# Reading the interface of a minibinder for an IPExxxVDY family protein

The target, an IPExxxVDY family protein from Robiginitalea (possibly a single domain of it): MGATLNIWEDLLQDTTFGLFAIHSQLEDYALAYALNQACSIKLRRLREDLELDRQVNFPLFQYKDEANQREWTLVRNSGISTGAGPAAGLFPDEPSHRRHYLIPEKKEVDYFLKLDGEDGEQKLVARLLSVEKIITAYRLEASELKSKQNLIF

The starting design, a helical minibinder of 90 residues: SYRTRRRLKAQLRDILRAYAVTVLRLMRGRADPDIEIAILEELLRQIDELEARVREAGGDPEILRRVARARAGARHLLEHFREERRRRAQ

The target's site includes helical residues I7, W8, E9, L11, L12, Q149 and N150, strand residues E51, L52, Q69, R70, E71, K114 and D116, and loop residues T15, A67, N68, G117, E118, I152 and F153. All structures and outcomes here are computed, not measured. Every substitution is in the binder, and each variant is made from and compared with the best design so far.

## Variant 1

Does Y2→H + R17→N + V21→Y compromise recognition of the target?

Prediction: Yes, severely. All three positions lie in helix 1. Binder R17 forms salt bridges with target E71 and D116 and rests against F153, while binder Y2 only grazes target D119, and binder V21 grazes I152 and F153. The variant has no reliable pose. Asparagine is short and uncharged, so lost salt bridges are a plausible cause, though either other change could contribute. The starting design stays.

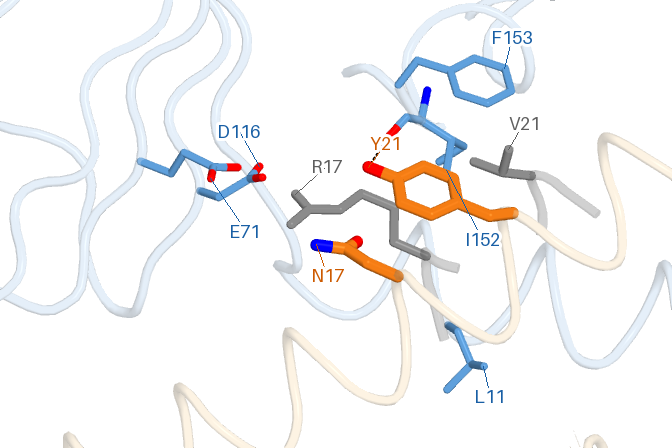
R17→N and V21→Y near target E71, D116, I152 and F153, with old side chains gray, new ones orange and target residues blue. Dashes in these pictures mark polar contacts in a single prediction; the text counts only contacts that most of the models share.

## Variant 2

Is binding gained or reduced with R6→Y?

Prediction: Reduced. In helix 1, binder R6 hydrogen-bonds to the backbone of target N68. Tyrosine lies against target Q69 instead, and the pose shifts. Binder Y2 also reaches Q69, but binder A10 loses it, and binder R30 loses its hydrogen bond to the target's E51 backbone. The rigid ring seems to fit only by displacing the binder, and it is dropped.

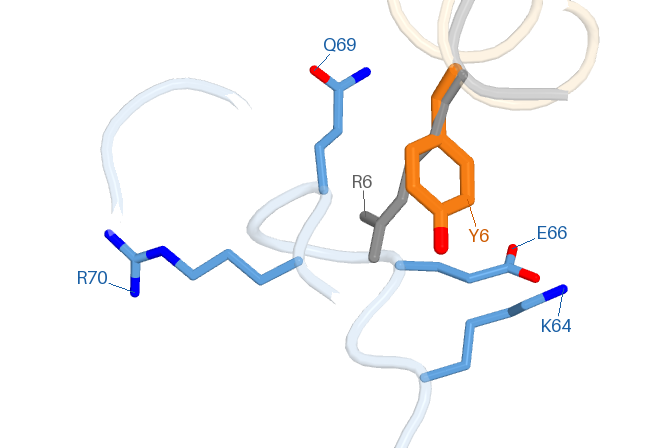
R6→Y near target E66, Q69 and R70, with the old binder laid onto the new pose.

## Variant 3

Should A10→V + R69→Q be avoided?

Prediction: Yes, binding drops. In helix 1, valine touches target Q69 just as alanine does. In helix 3, binder R69 gives up a salt bridge with target D10, and its neutral replacement merely brushes target I7. Binder R13 also loses contact with target D116. The missing charge pair may explain the decline, but the bulkier valine cannot be cleared. Neither is kept.

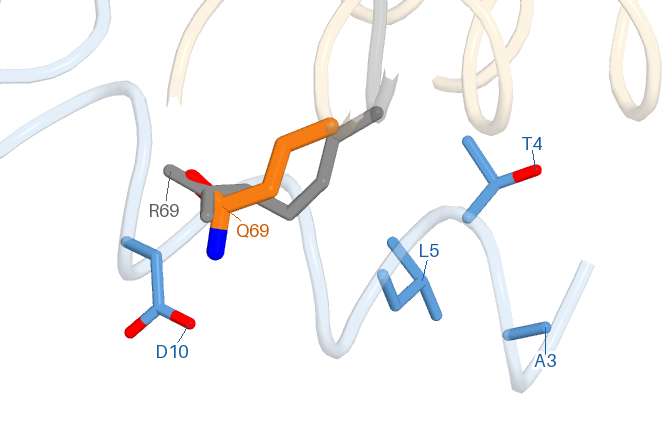
R69→Q near target T4, L5 and D10.

## Variant 4

Is this binder improved by R6→Y + R7→Y + R66→H?

Prediction: It appears not; binding worsens greatly. In helix 1, binder R6 bonds to the target's N68 backbone and R7 skims target Q69. In helix 3, binder R66 pairs with target D14. With all three arginines replaced, no trustworthy pose emerges. R6→Y is unfavorable alone, and a further ring and a lost salt bridge may compound the damage. The starting design stands.

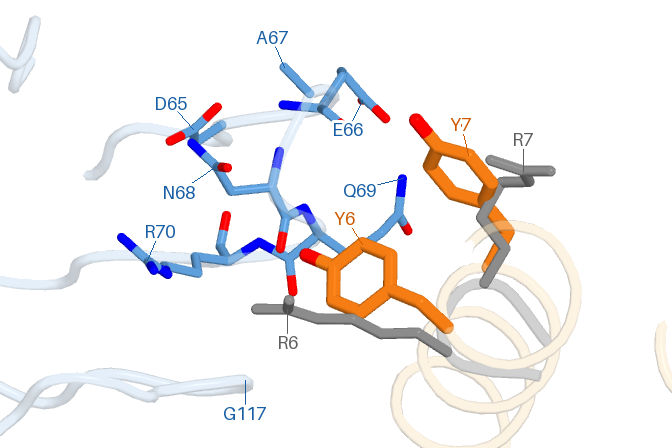
R6→Y and R7→Y near target A67, N68, Q69 and R70, with the variant laid onto the earlier design's pose.

## Variant 5

What is the binding consequence of R69→E + A72→M?

Prediction: Greatly reduced binding. Both positions are in helix 3, where binder R69 pairs with target D10 and A72 has no consistent contact. The variant cannot be placed with confidence. Glutamate would put a negative charge near D10, which could explain a larger loss than with glutamine, although methionine's part is unknown. Both are discarded.

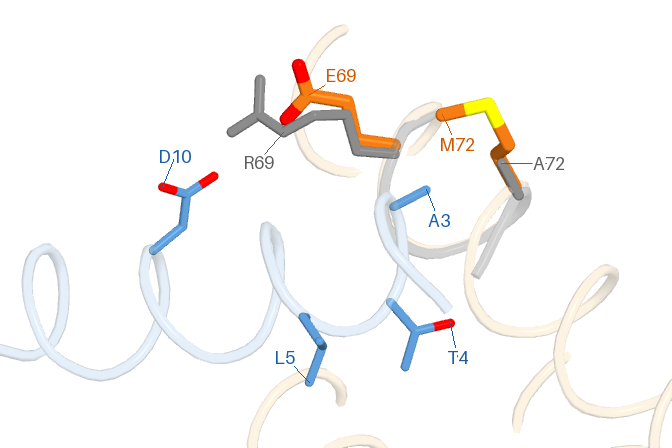
R69→E and A72→M near target T4, L5 and D10.

## Variant 6

Before R17→F goes on the order sheet, does it hurt binding?

Prediction: Yes, binding suffers badly. This change alone leaves the binder without a dependable pose. Phenylalanine might suit neighboring target F153, but it cannot pair with target E71 and D116. Those acids apparently make arginine valuable here despite the like charge of nearby target K114. Binder R17 stays.

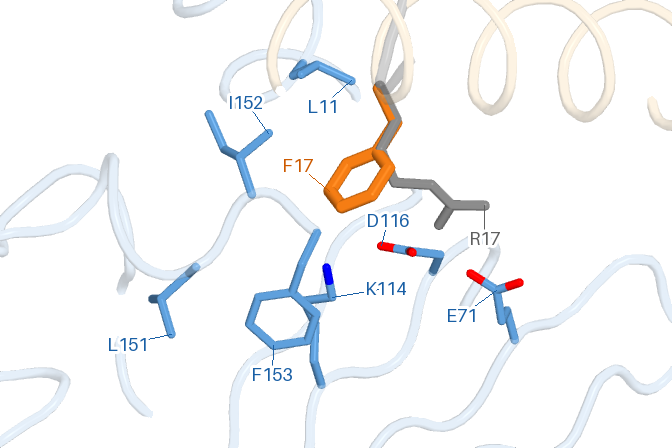
R17→F near target E71, K114, D116 and F153, with the variant laid onto the earlier design's pose.

## Variant 7

Does R17→E + Y19→I compromise recognition of the target?

Prediction: Yes, recognition is heavily compromised. Glutamate would face the acidic target residues E71 and D116, while isoleucine removes the helix 1 ring that lies against target I7. No convincing pose remains. Charge reversal at binder position 17 is the likely cause, so little can be learned about isoleucine. Neither is carried forward.

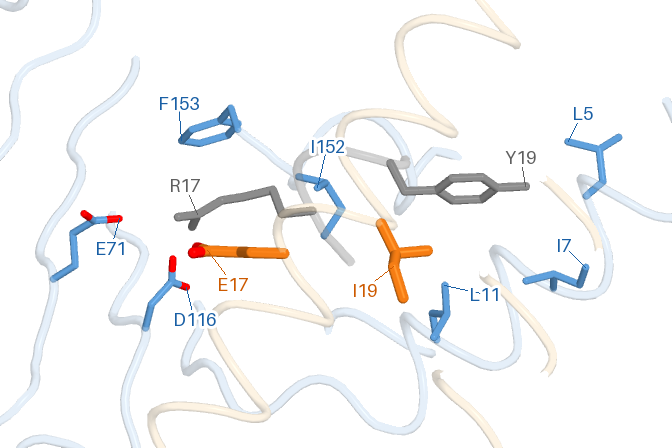
R17→E and Y19→I near target I7, L11, E71 and D116.

## Variant 8

Is binding gained or reduced with R13→Q + L16→R?

Prediction: Sharply reduced. In helix 1, binder R13 lies against target D116, and binder L16 covers target I7 and L11. The variant's placement is too uncertain to give contacts. Forcing a charge onto a hydrophobic patch is probably costly, as may be removing one beside D116, but the effects are not separated. The starting design is retained.

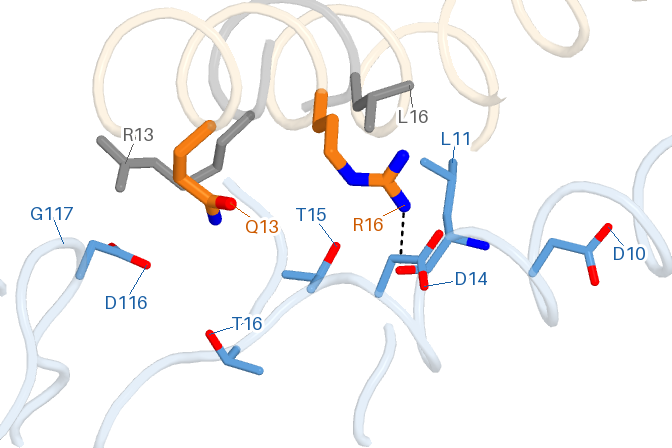
R13→Q and L16→R near target D10, L11, T15 and D116.

## Variant 9

Should R30→M be avoided?

Prediction: No, it boosts binding. Binder R30, in the loop after helix 1, makes a salt bridge and a backbone hydrogen bond with target E51. Methionine gives these up and lies along target E51, L52 and D53, while binder V21 settles against target I152. Broader packing by a flexible, nonpolar chain seems to outweigh the charge pair. This becomes the best design so far.

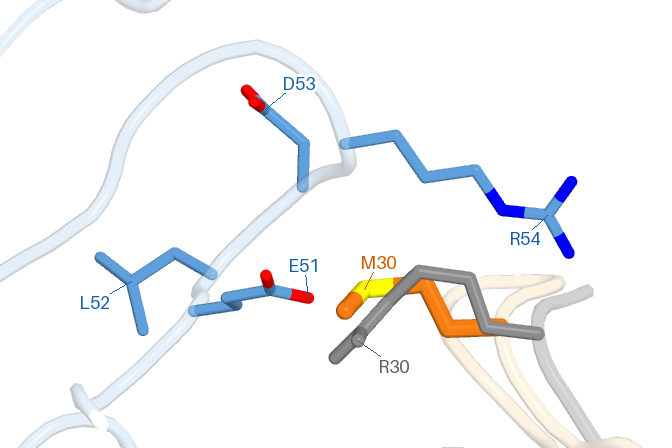
R30→M near target E51, L52 and D53.

## Variant 10

Is this binder improved by R7→K?

Prediction: It appears not; little changes. Binder R7 now rests on target Q69, which the shorter lysine only just reaches. Binder L16 loses contact with target L11, and binder A20 with target W8. These contacts do not explain why the outcome holds steady. The R30→M design remains the best so far.

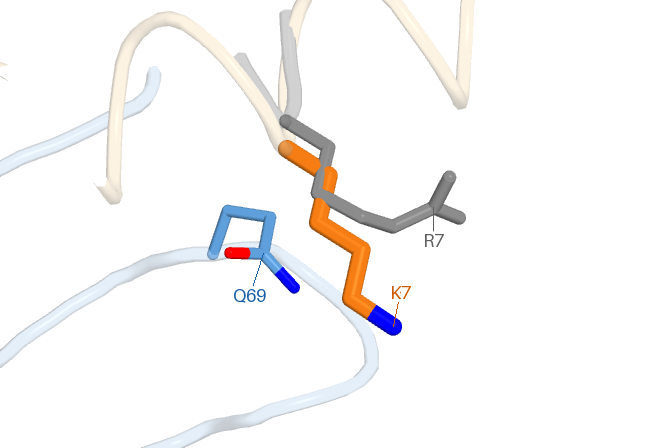
R7→K beside target Q69.

## Variant 11

What does R6→L + Y19→L + L26→N mean for binding?

Prediction: Enhanced binding. All three lie in helix 1. In the current design, binder R6 bonds to the target's N68 backbone and pairs with E118, but sits near positively charged target R70. Leucine packs against N68, Q69 and E118 without that repulsion, and may fit more easily than tyrosine's ring. Binder position 19 moves from target T4 and I7 to L11, while N26 faintly touches target M1, where leucine had no steady contact.

Elsewhere, binder R13 gains hydrogen bonds to the backbones of target Q69 and D116, and binder V21 reaches target F153. Binder A20 and M30 lose target W8 and L52, respectively. The helix may be better seated overall, but no single substitution can take the credit. All three are carried forward.

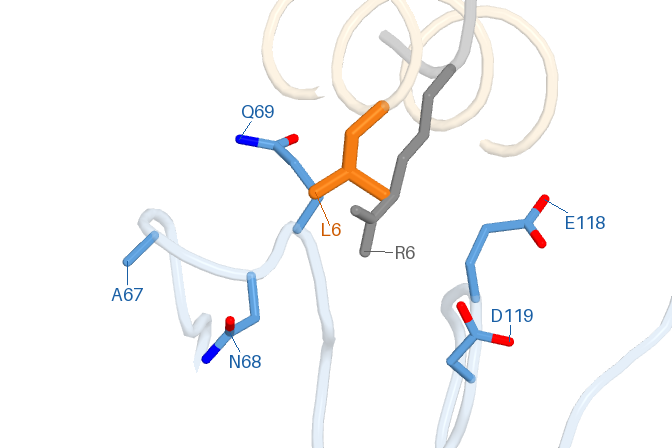
R6→L near target N68, Q69 and E118.

## Variant 12

Before ordering M27→R + A72→E, should we expect it to hurt binding?

Prediction: No, it actually helps. In helix 1, binder M27 hardly reaches target L5 and W8, whereas arginine forms a salt bridge with target E9. In helix 3, glutamate reaches target I7, which alanine does not consistently do. Binder V23 and L24 gain contact with target L12, and binder H80 with target W8, though binder L6 loses target E118. The new charge pair and fuller hydrophobic coverage could both contribute. Both substitutions join the best design so far.

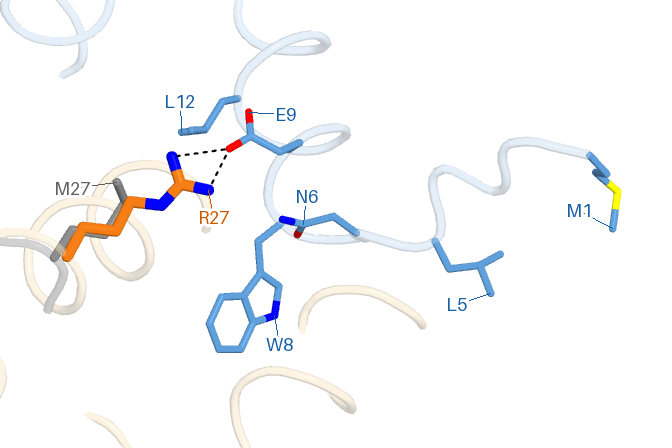
M27→R near target L5, W8, E9 and L12.

## Variant 13

In this updated design, does R7→K compromise recognition?

Prediction: No, recognition is essentially unaffected. Lysine rests against target Q69 as arginine does, and it keeps the positive charge. This contact apparently needs nothing specific to arginine. With no gain, binder R7 is kept.

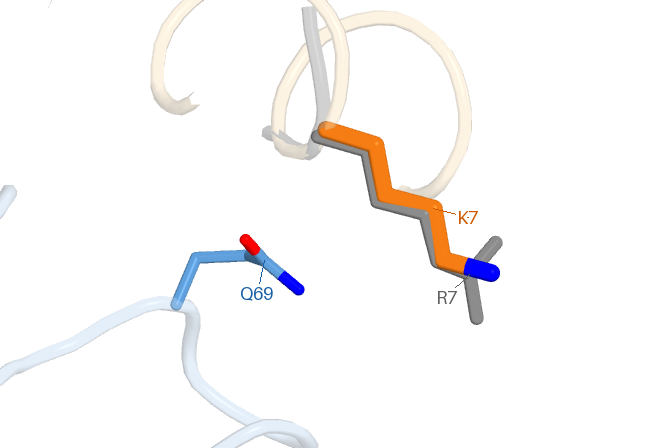
R7→K next to target Q69.

## Variant 14

Is binding gained or reduced with E41→Q + R88→A?

Prediction: Neither; it is about the same. Binder position 41 in helix 2 and position 88 in helix 3 have no lasting contact with the target before or after, which probably explains the tolerance. Binder L6 regains target E118 without evident benefit. The best design so far is unchanged.

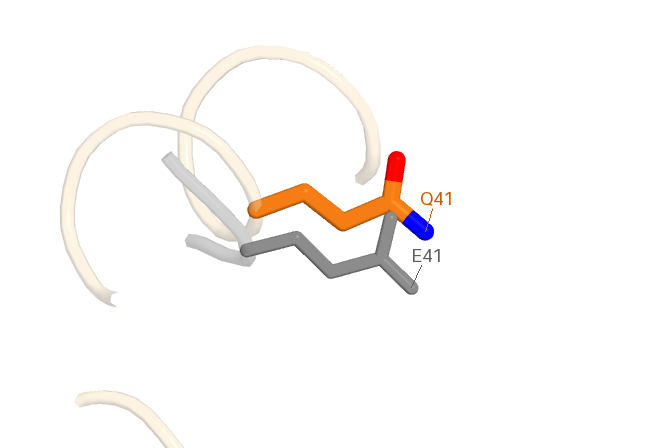
E41→Q, with no target residue close enough to be drawn.

## Variant 15

Should R7→T + E72→F be avoided?

Prediction: Not necessarily; it is roughly neutral. The short threonine only skims target Q69, phenylalanine takes over glutamate's contact with target I7, and binder L6 again touches target E118. Binder position 72 may therefore need reach more than negative charge, although the two changes could offset each other. Neither is adopted.

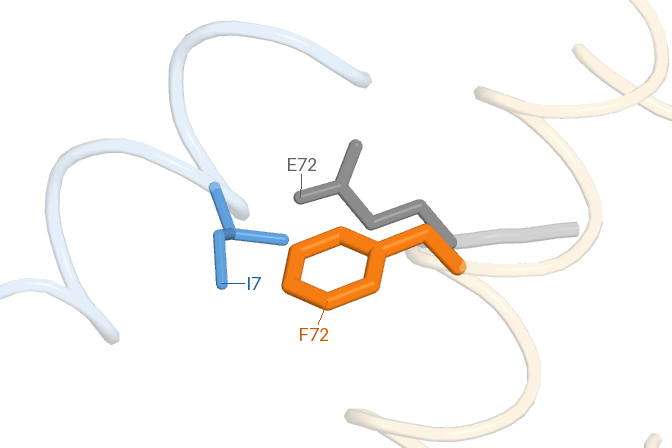
E72→F beside target I7.

## Variant 16

Is this binder improved by V23→I + L24→Q?

Prediction: It appears not; binding worsens. In helix 1, isoleucine keeps valine's contacts with target W8 and L12 and adds L11. Glutamine touches target L12, Q149 and I152, as leucine does. Binder L6 gains target E118, and binder D14 moves clear of the like-charged target E71. The contacts alone do not explain the decline. A polar amide may suit this largely hydrophobic patch poorly, or isoleucine may crowd it. Both are left out.

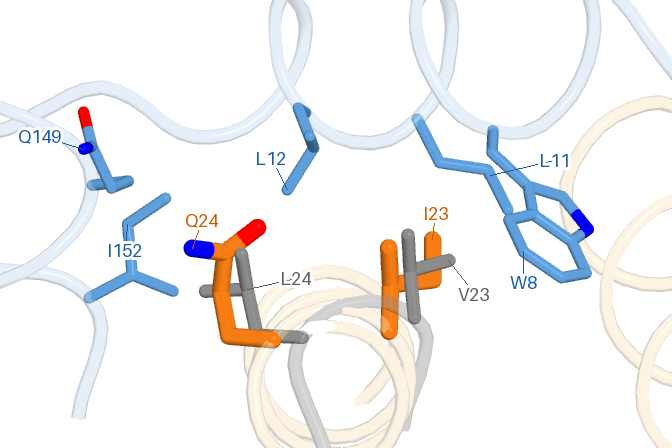
V23→I and L24→Q near target W8, L11, L12, Q149 and I152.

## The resulting design

The best design overall is variant 12, carrying R6→L + Y19→L + L26→N + M27→R + R30→M + A72→E. It is predicted to bind far better than the starting design, with a confidently modelled interface.

Its sequence: SYRTRLRLKAQLRDILRALAVTVLRNRRGMADPDIEIAILEELLRQIDELEARVREAGGDPEILRRVARAREGARHLLEHFREERRRRAQ

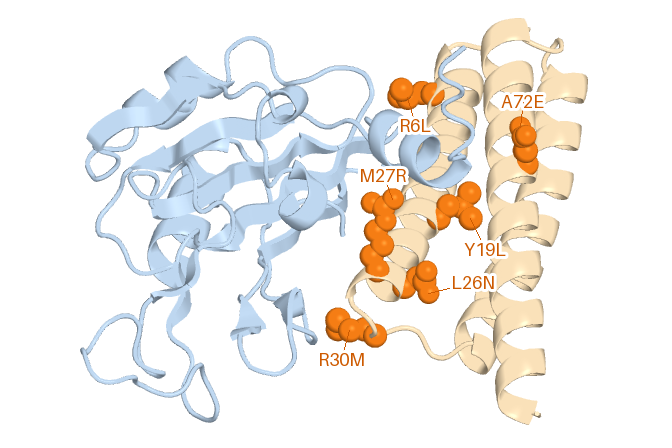
The final complex, with the target pale blue, the binder pale orange and the side chains that differ from the start as orange spheres.

## What the target wants from a binder

The predictions favor an interface carried mainly by helix 1. The clearest preference is for arginine at binder position 17, paired with target E71 and D116. The favored design also uses binder R13 to bond to the backbones of target Q69 and D116, and binder R27 to pair with target E9.

Around these, the predictions favor aliphatic side chains: binder L6 against target N68 and Q69, L19 against L11, V21 against I152 and F153, V23 against W8 and L12, and L24 against L12, Q149 and I152. In helix 3, binder E72 and H76 cover target I7, while binder L77 and H80 cover W8. Methionine is preferred to arginine at binder position 30, although it is not among the final design's main contacts. Binder positions 7, 41, 72 and 88 appear tolerant of some change.

The predictions argue most directly against losing R17 or placing tyrosine at binder position 6. On weaker evidence, from combined substitutions, they also discourage a charge at binder position 16, a polar residue at 24, and removing or reversing the charge at 69 while it pairs with target D10.